Variants of a minibinder against a DUF4031 domain-containing protein

The target is a DUF4031 domain-containing protein.

Target sequence: MAVYVDDMRAPYRRMLMCHMLADTDDELHAMAALIGVARRWWQSPEKTSGSHYDICLTKRALAVKAGAVEITLRQASAMNLRRRATGELGPPEEALPWREMFRANARRA

Starting binder sequence: DDEDEDDDADEDNDPDFEEILADPELGPGERHARLTRMALRYLRRFLRWAGRRLRGDPGDEAFDLFLFAGSFVFNILAEVRAD

This is the structural model for those sequences.
Amino acid sequence: MAVYVDDMRAPYRRMLMCHMLADTDDELHAMAALIGVARRWWQSPEKTSGSHYDICLTKRALAVKAGAVEITLRQASAMNLRRRATGELGPPEEALPWREMFRANARRA
Amino acid sequence: DDEDEDDDADEDNDPDFEEILADPELGPGERHARLTRMALRYLRRFLRWAGRRLRGDPGDEAFDLFLFAGSFVFNILAEVRAD
């Protein structure tokens, strides 16, 4: 079971924001509680394309210290797409090849 | 002012919406206008970031990244509702 943090670094006020994903919501919420991120930063699957937290760089560093796996924004996006299509995030190192295959299948139409 | 945008972010970081919502000096129309202006400022800043970050990507990949990266901005805008 793993928690992932990406490198989005999108500006919000005086912070740079990143995504935090996990294989399960229980792990996601547990890591958020451990690093001190309030539940309101959770983007629930009801409201978004997939369950994640938006966290700043300081909290990202705490998550990495606690064992979160560092990924790229493109990997996180592809993993989220894979979860929408298959139900599972899958390994980050397979995310971009899977996305290329997924898009190639769609192009055939 | 030379602010470091990745400085000491905390978990309950930006209370601006709460402060505007709770300000007893604001009428309902003024409160909405301030929230709207703030949300549009954040959206504009996000769009500039997205234009720089996604410039080299294929169009369909850039669109997916835009939606994924923008979820927190879109949720801020959703909290600014007209009453």

Every structure described here, and every gain, loss or lack of change, is a computed estimate rather than a measurement.

With the starting design as the parent, what does F68N do in the binder's fourth helix? It is expected to hurt. F68 lies against target H19, L73, A76, S77 and N80, and also forms a backbone hydrogen bond with H19. Asparagine is small and polar, so it probably cannot fill the space the ring occupies. The variant cannot be placed reliably on the target, which leaves its contacts unknown. F68 stays.

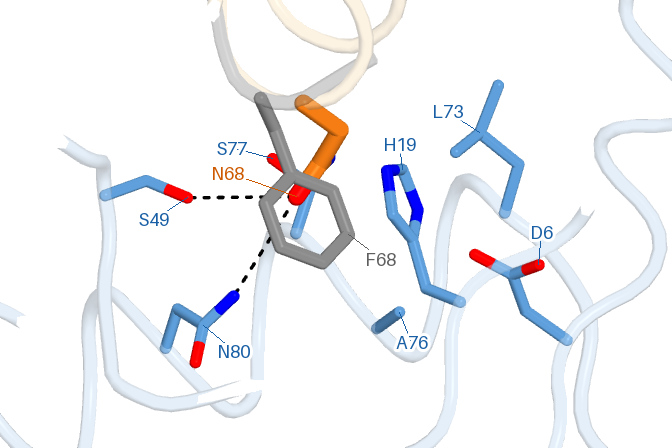
Binder edit F68N, with the old side chain in gray, the new one in orange, and target residues including H19, L73, A76 and N80 in blue. Each close-up shows one of several predicted models, with close polar atoms joined by dashes; the text counts only contacts that most of the models share.

What follows from D57I, which puts a hydrophobic side chain in the loop between binder helices 3 and 4? Predicted binding is much stronger. D57 forms a salt bridge with target R74, whereas I57 only grazes it. Elsewhere, binder D60 gains a salt bridge with target R99, and binder E61 settles against the same arginine. Target H52 loses its hydrogen bond with binder S71 but now meets binder F68. The isoleucine's own contact does not explain the gain, which may come from these adjustments or from thinning out a crowded group of binder acids. The D57I variant becomes the parent.

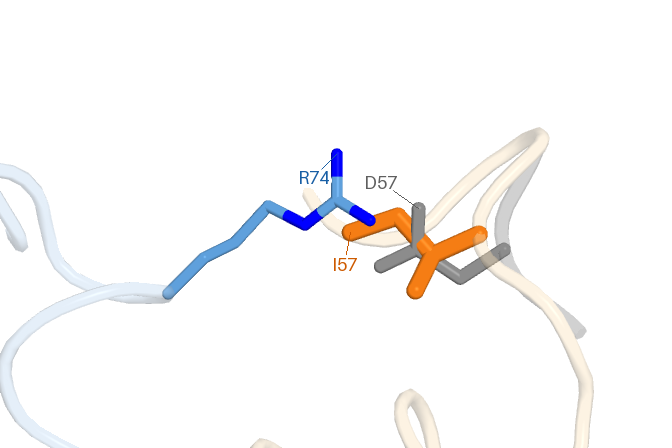
Binder edit D57I, shown with target R74.

How does F72L, a smaller side chain in helix 4, compare with this parent? It ranks about level. F72 rests against target Y12 and D54, and leucine keeps both partners while also touching target W41. An aromatic ring therefore seems dispensable here when another hydrophobic group takes its place. The parent keeps F72.

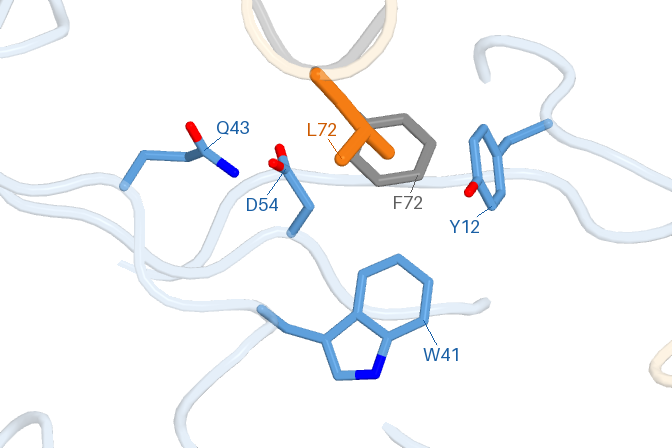
Binder edit F72L among target Y12, W41, Q43 and D54.

What is the effect of adding a ring to the binder's first helix with A9F? Predicted binding is essentially unchanged. A9 has no lasting contact with the target, while F9 lies against R13 and R14 in a target loop. A ring can stack on arginine, but these contacts may be too exposed or mobile to add much. The edit is not carried forward.

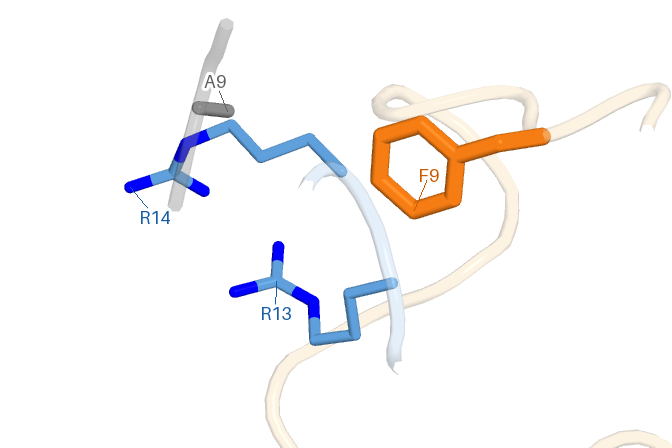
Binder edit A9F beside target R13 and R14, with the old binder laid onto the new pose.

How does D2E/E61D fare, lengthening an acid near the binder's N terminus and shortening one in helix 4? The variant ranks lower. Position 2 makes no consistent target contact with either side chain. E61 forms a salt bridge with target R74 and leans on target R99. D61 pairs with target R74, R99 and R103, but sits near the like charge of target E100, and binder D60 loses its bridge to R99. Position 61 is the likelier cause, though this variant alone cannot separate the edits. Neither is kept.

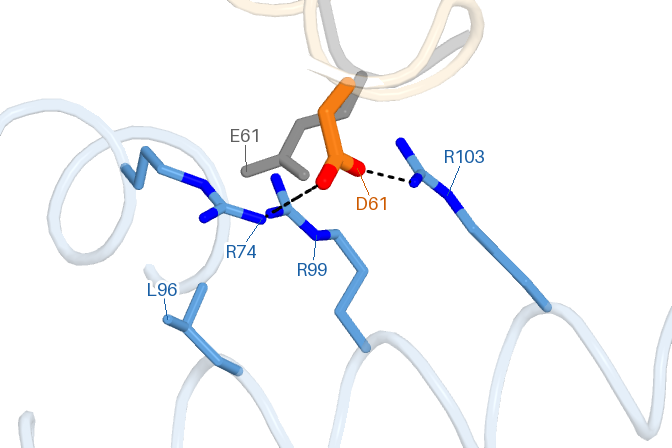
Binder edit E61D from the paired variant, with target R74, L96, R99 and R103.

What does E61D do on its own? It is expected to hurt, so D2E is not needed to account for the previous loss. D61 again forms salt bridges with target R74, R99 and R103, and the binder shifts on the target. Binder F68 picks up target N80, but binder D60 and D64 both lose their bridges to R99. The shorter side chain plausibly reaches the arginines only at its neighbors' expense, which would make length matter even when charge is conserved. E61 remains.

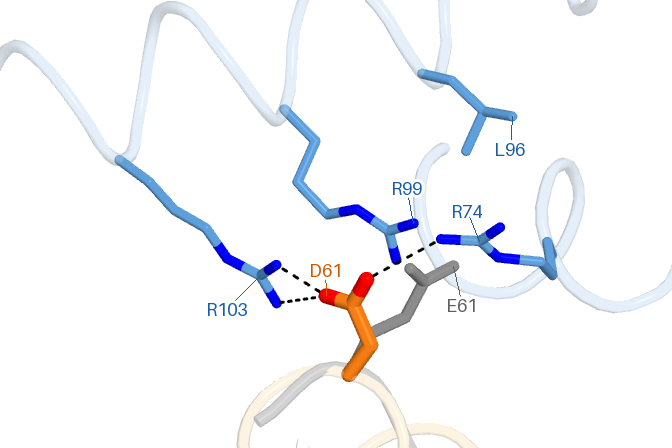
Binder edit E61D alone, with target R74, L96, R99 and R103.

What happens when F72W enlarges the ring at binder position 72? The expected effect is neutral. Tryptophan keeps the contact with target Y12 and gives up the one with target D54, while binder D60 gains a backbone hydrogen bond with target R99. Leucine, phenylalanine and tryptophan all reach Y12 and rank alike, suggesting that this site accepts hydrophobic side chains of quite different sizes. The parent is unchanged.

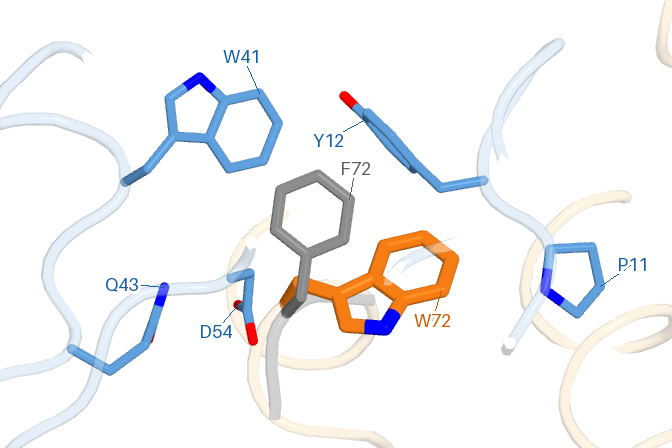
Binder edit F72W, with target P11, Y12, W41, Q43 and D54.

Where does E61Q/L65F rank, with a charge removed and a ring added on neighboring turns of helix 4? It ranks far lower. In the parent, E61 pairs with target R74 and touches target R99, while L65 fits against target L73 and R74. The variant yields no trustworthy bound arrangement from which to read new contacts. Glutamine cannot form the salt bridge, and phenylalanine may be too bulky for the leucine's place, but the blame cannot be divided between them. Both edits are dropped.

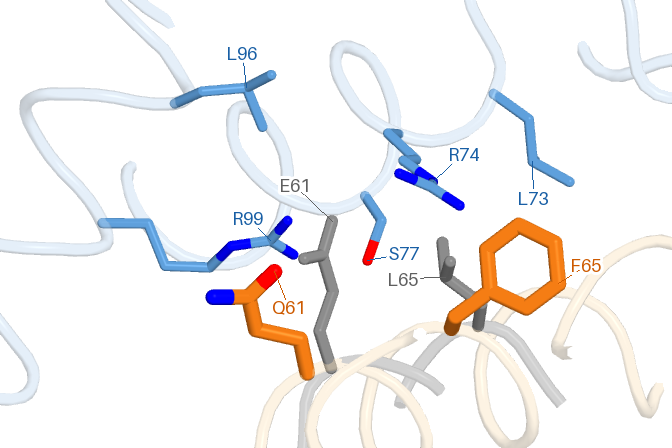
Binder edits E61Q/L65F, with target L73, R74, S77, L96 and R99.

What comes of F68H/S71N, which places histidine and asparagine midway along helix 4? Predicted binding is much weaker. H68 retains the backbone hydrogen bond with target H19 and the packing against target H19, A76 and S77. It adds hydrogen bonds to H19 and target N80, but no longer touches target L73 or H52. Binder S71 only brushes target Q43 and H52, whereas N71 contacts target T48 and H52 and hydrogen-bonds to target S49. Taken with F68N, this suggests that polar contacts are a poor substitute for the hydrophobic ring at 68, although S71N may also contribute. The parent stands.

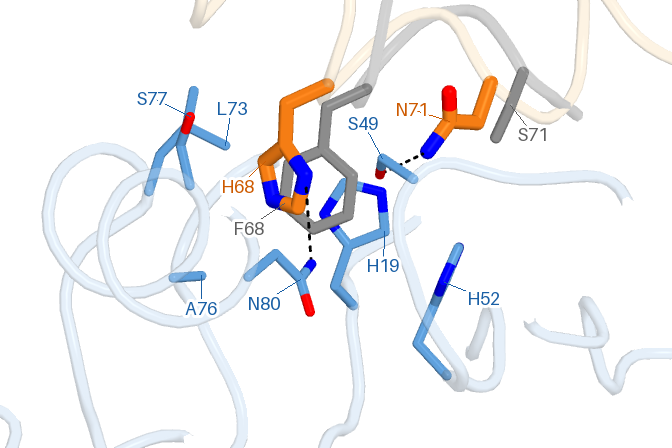
Binder edits F68H/S71N, with target residues including H19, S49, H52, L73 and N80.

How does the design respond to M38F in the binder's third helix? The edit is expected to help. M38 has no persistent partner on the target, while F38 lies against target Y12 and R13. A binder loop also gains contacts: D14 makes a backbone hydrogen bond with target R13, and D16 hydrogen-bonds to target Y12 and pairs with target R40. The rigid ring may steady this whole corner of the interface, which could explain the contrast with A9F, whose ring also touches R13. M38F joins D57I in the parent.

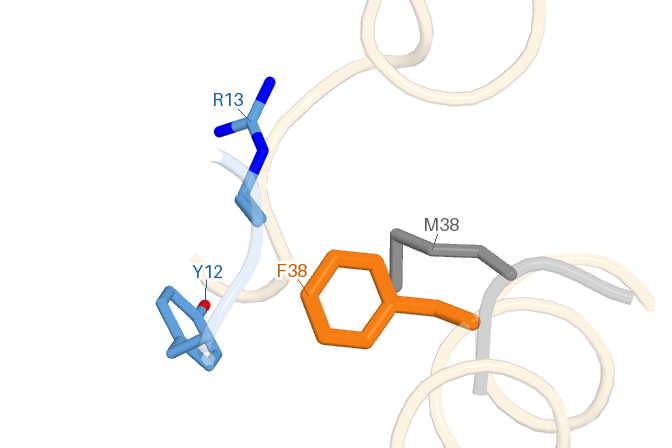
Binder edit M38F, shown with target Y12 and R13.

What does E3D do in the binder's acidic N-terminal stretch? The ranking stays about the same. Neither side chain holds a contact with the target, and the charge is preserved, so there is little for the interface to respond to. E3 is retained.

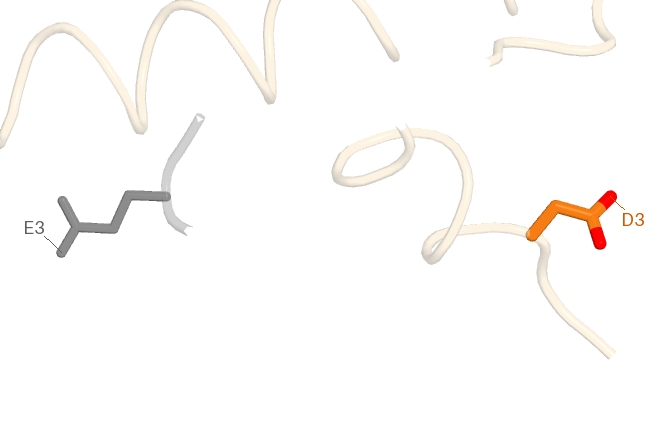
Binder edit E3D, with the old binder laid onto the new pose and no target residue near enough to draw.

How does I76Q/D83Q compare, with glutamine placed in helix 4 and at the binder's C terminus? It ranks higher. I76 touches target Y12 in the starting design but has no stable contact in the current parent, whereas Q76 hydrogen-bonds to Y12. Position 83 has no regular target partner before or after. Binder E11 also gains a backbone hydrogen bond with target R13, and binder E18 loses a salt bridge with target R40. An amide suits the partly polar tyrosine, making Q76 a plausible source of the gain, but removing a charge at 83 could matter too. Both edits pass into the parent.

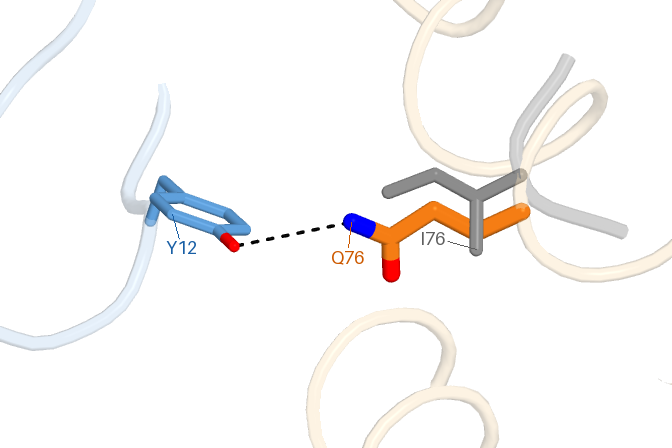
Binder edit I76Q, shown with target Y12.

Does E3D behave any differently in this new parent? No, predicted binding again hardly moves. Binder position 3 still forms no dependable contact with the target as either glutamate or aspartate, and the edit is left out.

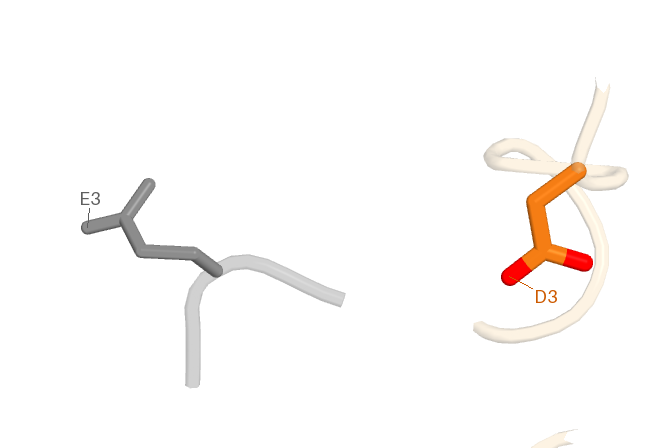
Binder edit E3D, with the old binder superimposed on the new pose and no target residue in range.

What is the result of P58Y, next to I57 in the binder's loop? It is expected to hurt badly. P58 only skims target R74, and the modelled placement of the variant is too uncertain to assign contacts to Y58. Losing so light a touch does not explain so large a drop. Proline may hold the loop in a shape that positions helix 4, or the tyrosine may simply not fit. P58 stays.

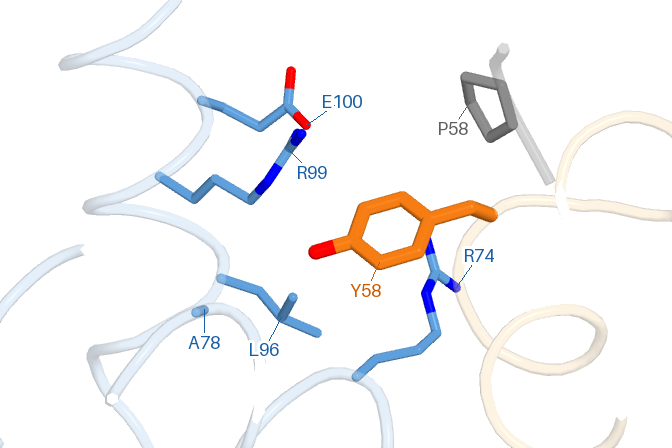
Binder edit P58Y, with the variant laid onto the earlier design's pose near target R74, A78, L96, R99 and E100.

What about E3D/R81A, which combines the N-terminal swap with removal of an arginine near the end of binder helix 4? The variant ranks roughly even with the parent. Neither position engages the target consistently before or after editing, which fits the neutral result despite the lost positive charge. Neither edit is adopted.

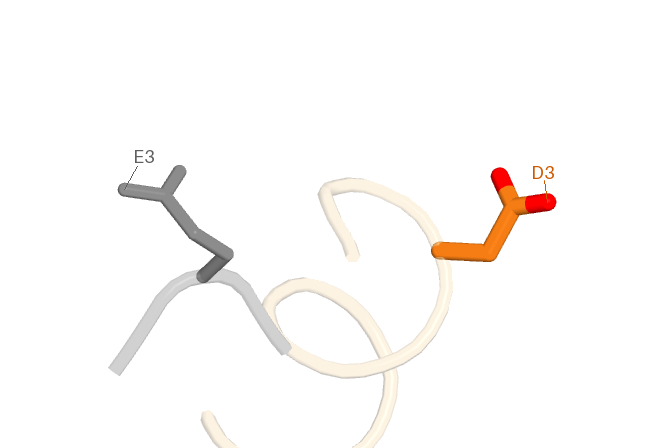
Binder edit E3D from the paired variant, with the old binder laid onto the new pose and no target residue close enough to show.

What does D60S do near the start of helix 4? Predicted binding is weaker. D60 forms a salt bridge with target R99, while S60 makes only a backbone hydrogen bond with it. Contacts also reshuffle at target R13 and R14. Binder D12 takes over from binder E11 in hydrogen bonding and packing at R13 but loses its salt bridge with R14, which gains a hydrogen bond from binder N13. The simplest inference is that a neutral serine suits this arginine-rich target helix less well than an acid does. D60 is kept.

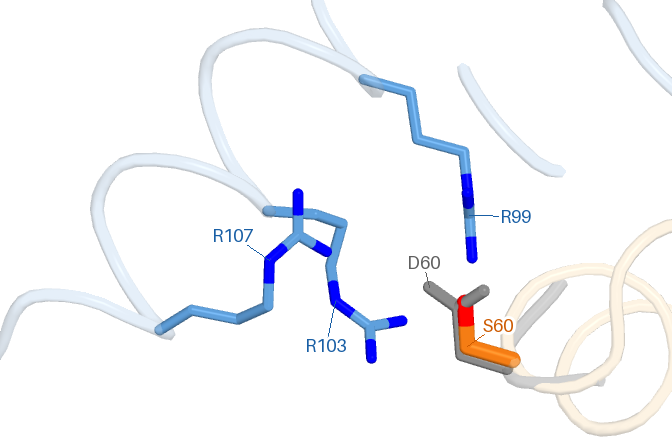
Binder edit D60S, with target R99, R103 and R107.

The best design overall carries M38F/D57I/I76Q/D83Q. It ranks far higher than the starting design, and its interface is predicted with confidence.

Its sequence is: DDEDEDDDADEDNDPDFEEILADPELGPGERHARLTRFALRYLRRFLRWAGRRLRGIPGDEAFDLFLFAGSFVFNQLAEVRAQ

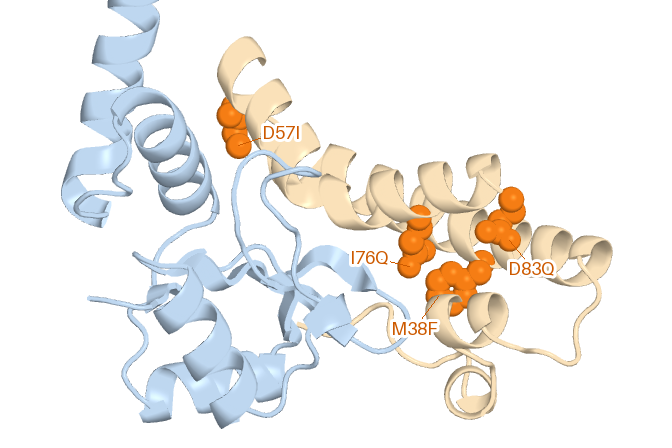
The whole final complex, with the target in pale blue, the binder in pale orange and side chains that differ from the start as orange spheres.

The predictions favor a binder with a hydrophobic center on helix 4: phenylalanine at 68 against target H19, L73, A76 and S77, with leucine at 65 beside target L73 and R74. Around target Y12 and R13, they favor an aromatic ring at binder 38 and accept leucine, phenylalanine or tryptophan at 72. Glutamine at 76 offers Y12 a hydrogen bond, though it is assessed only together with D83Q. Binder Y42, R45, W49 and R53 line the target stretch from D7 to R13, but no variant tests their importance.

Facing target R74, R99 and R103, the predictions favor well-placed acids, with aspartate at binder 60 and the longer glutamate at 61, alongside the unedited D64. The preceding binder loop does best with isoleucine at 57, despite the salt bridge given up, and proline at 58. The changes to avoid, by these estimates, are polar replacements at 68, a shorter acid at 61, serine at 60, tyrosine at 58 and the E61Q/L65F pair.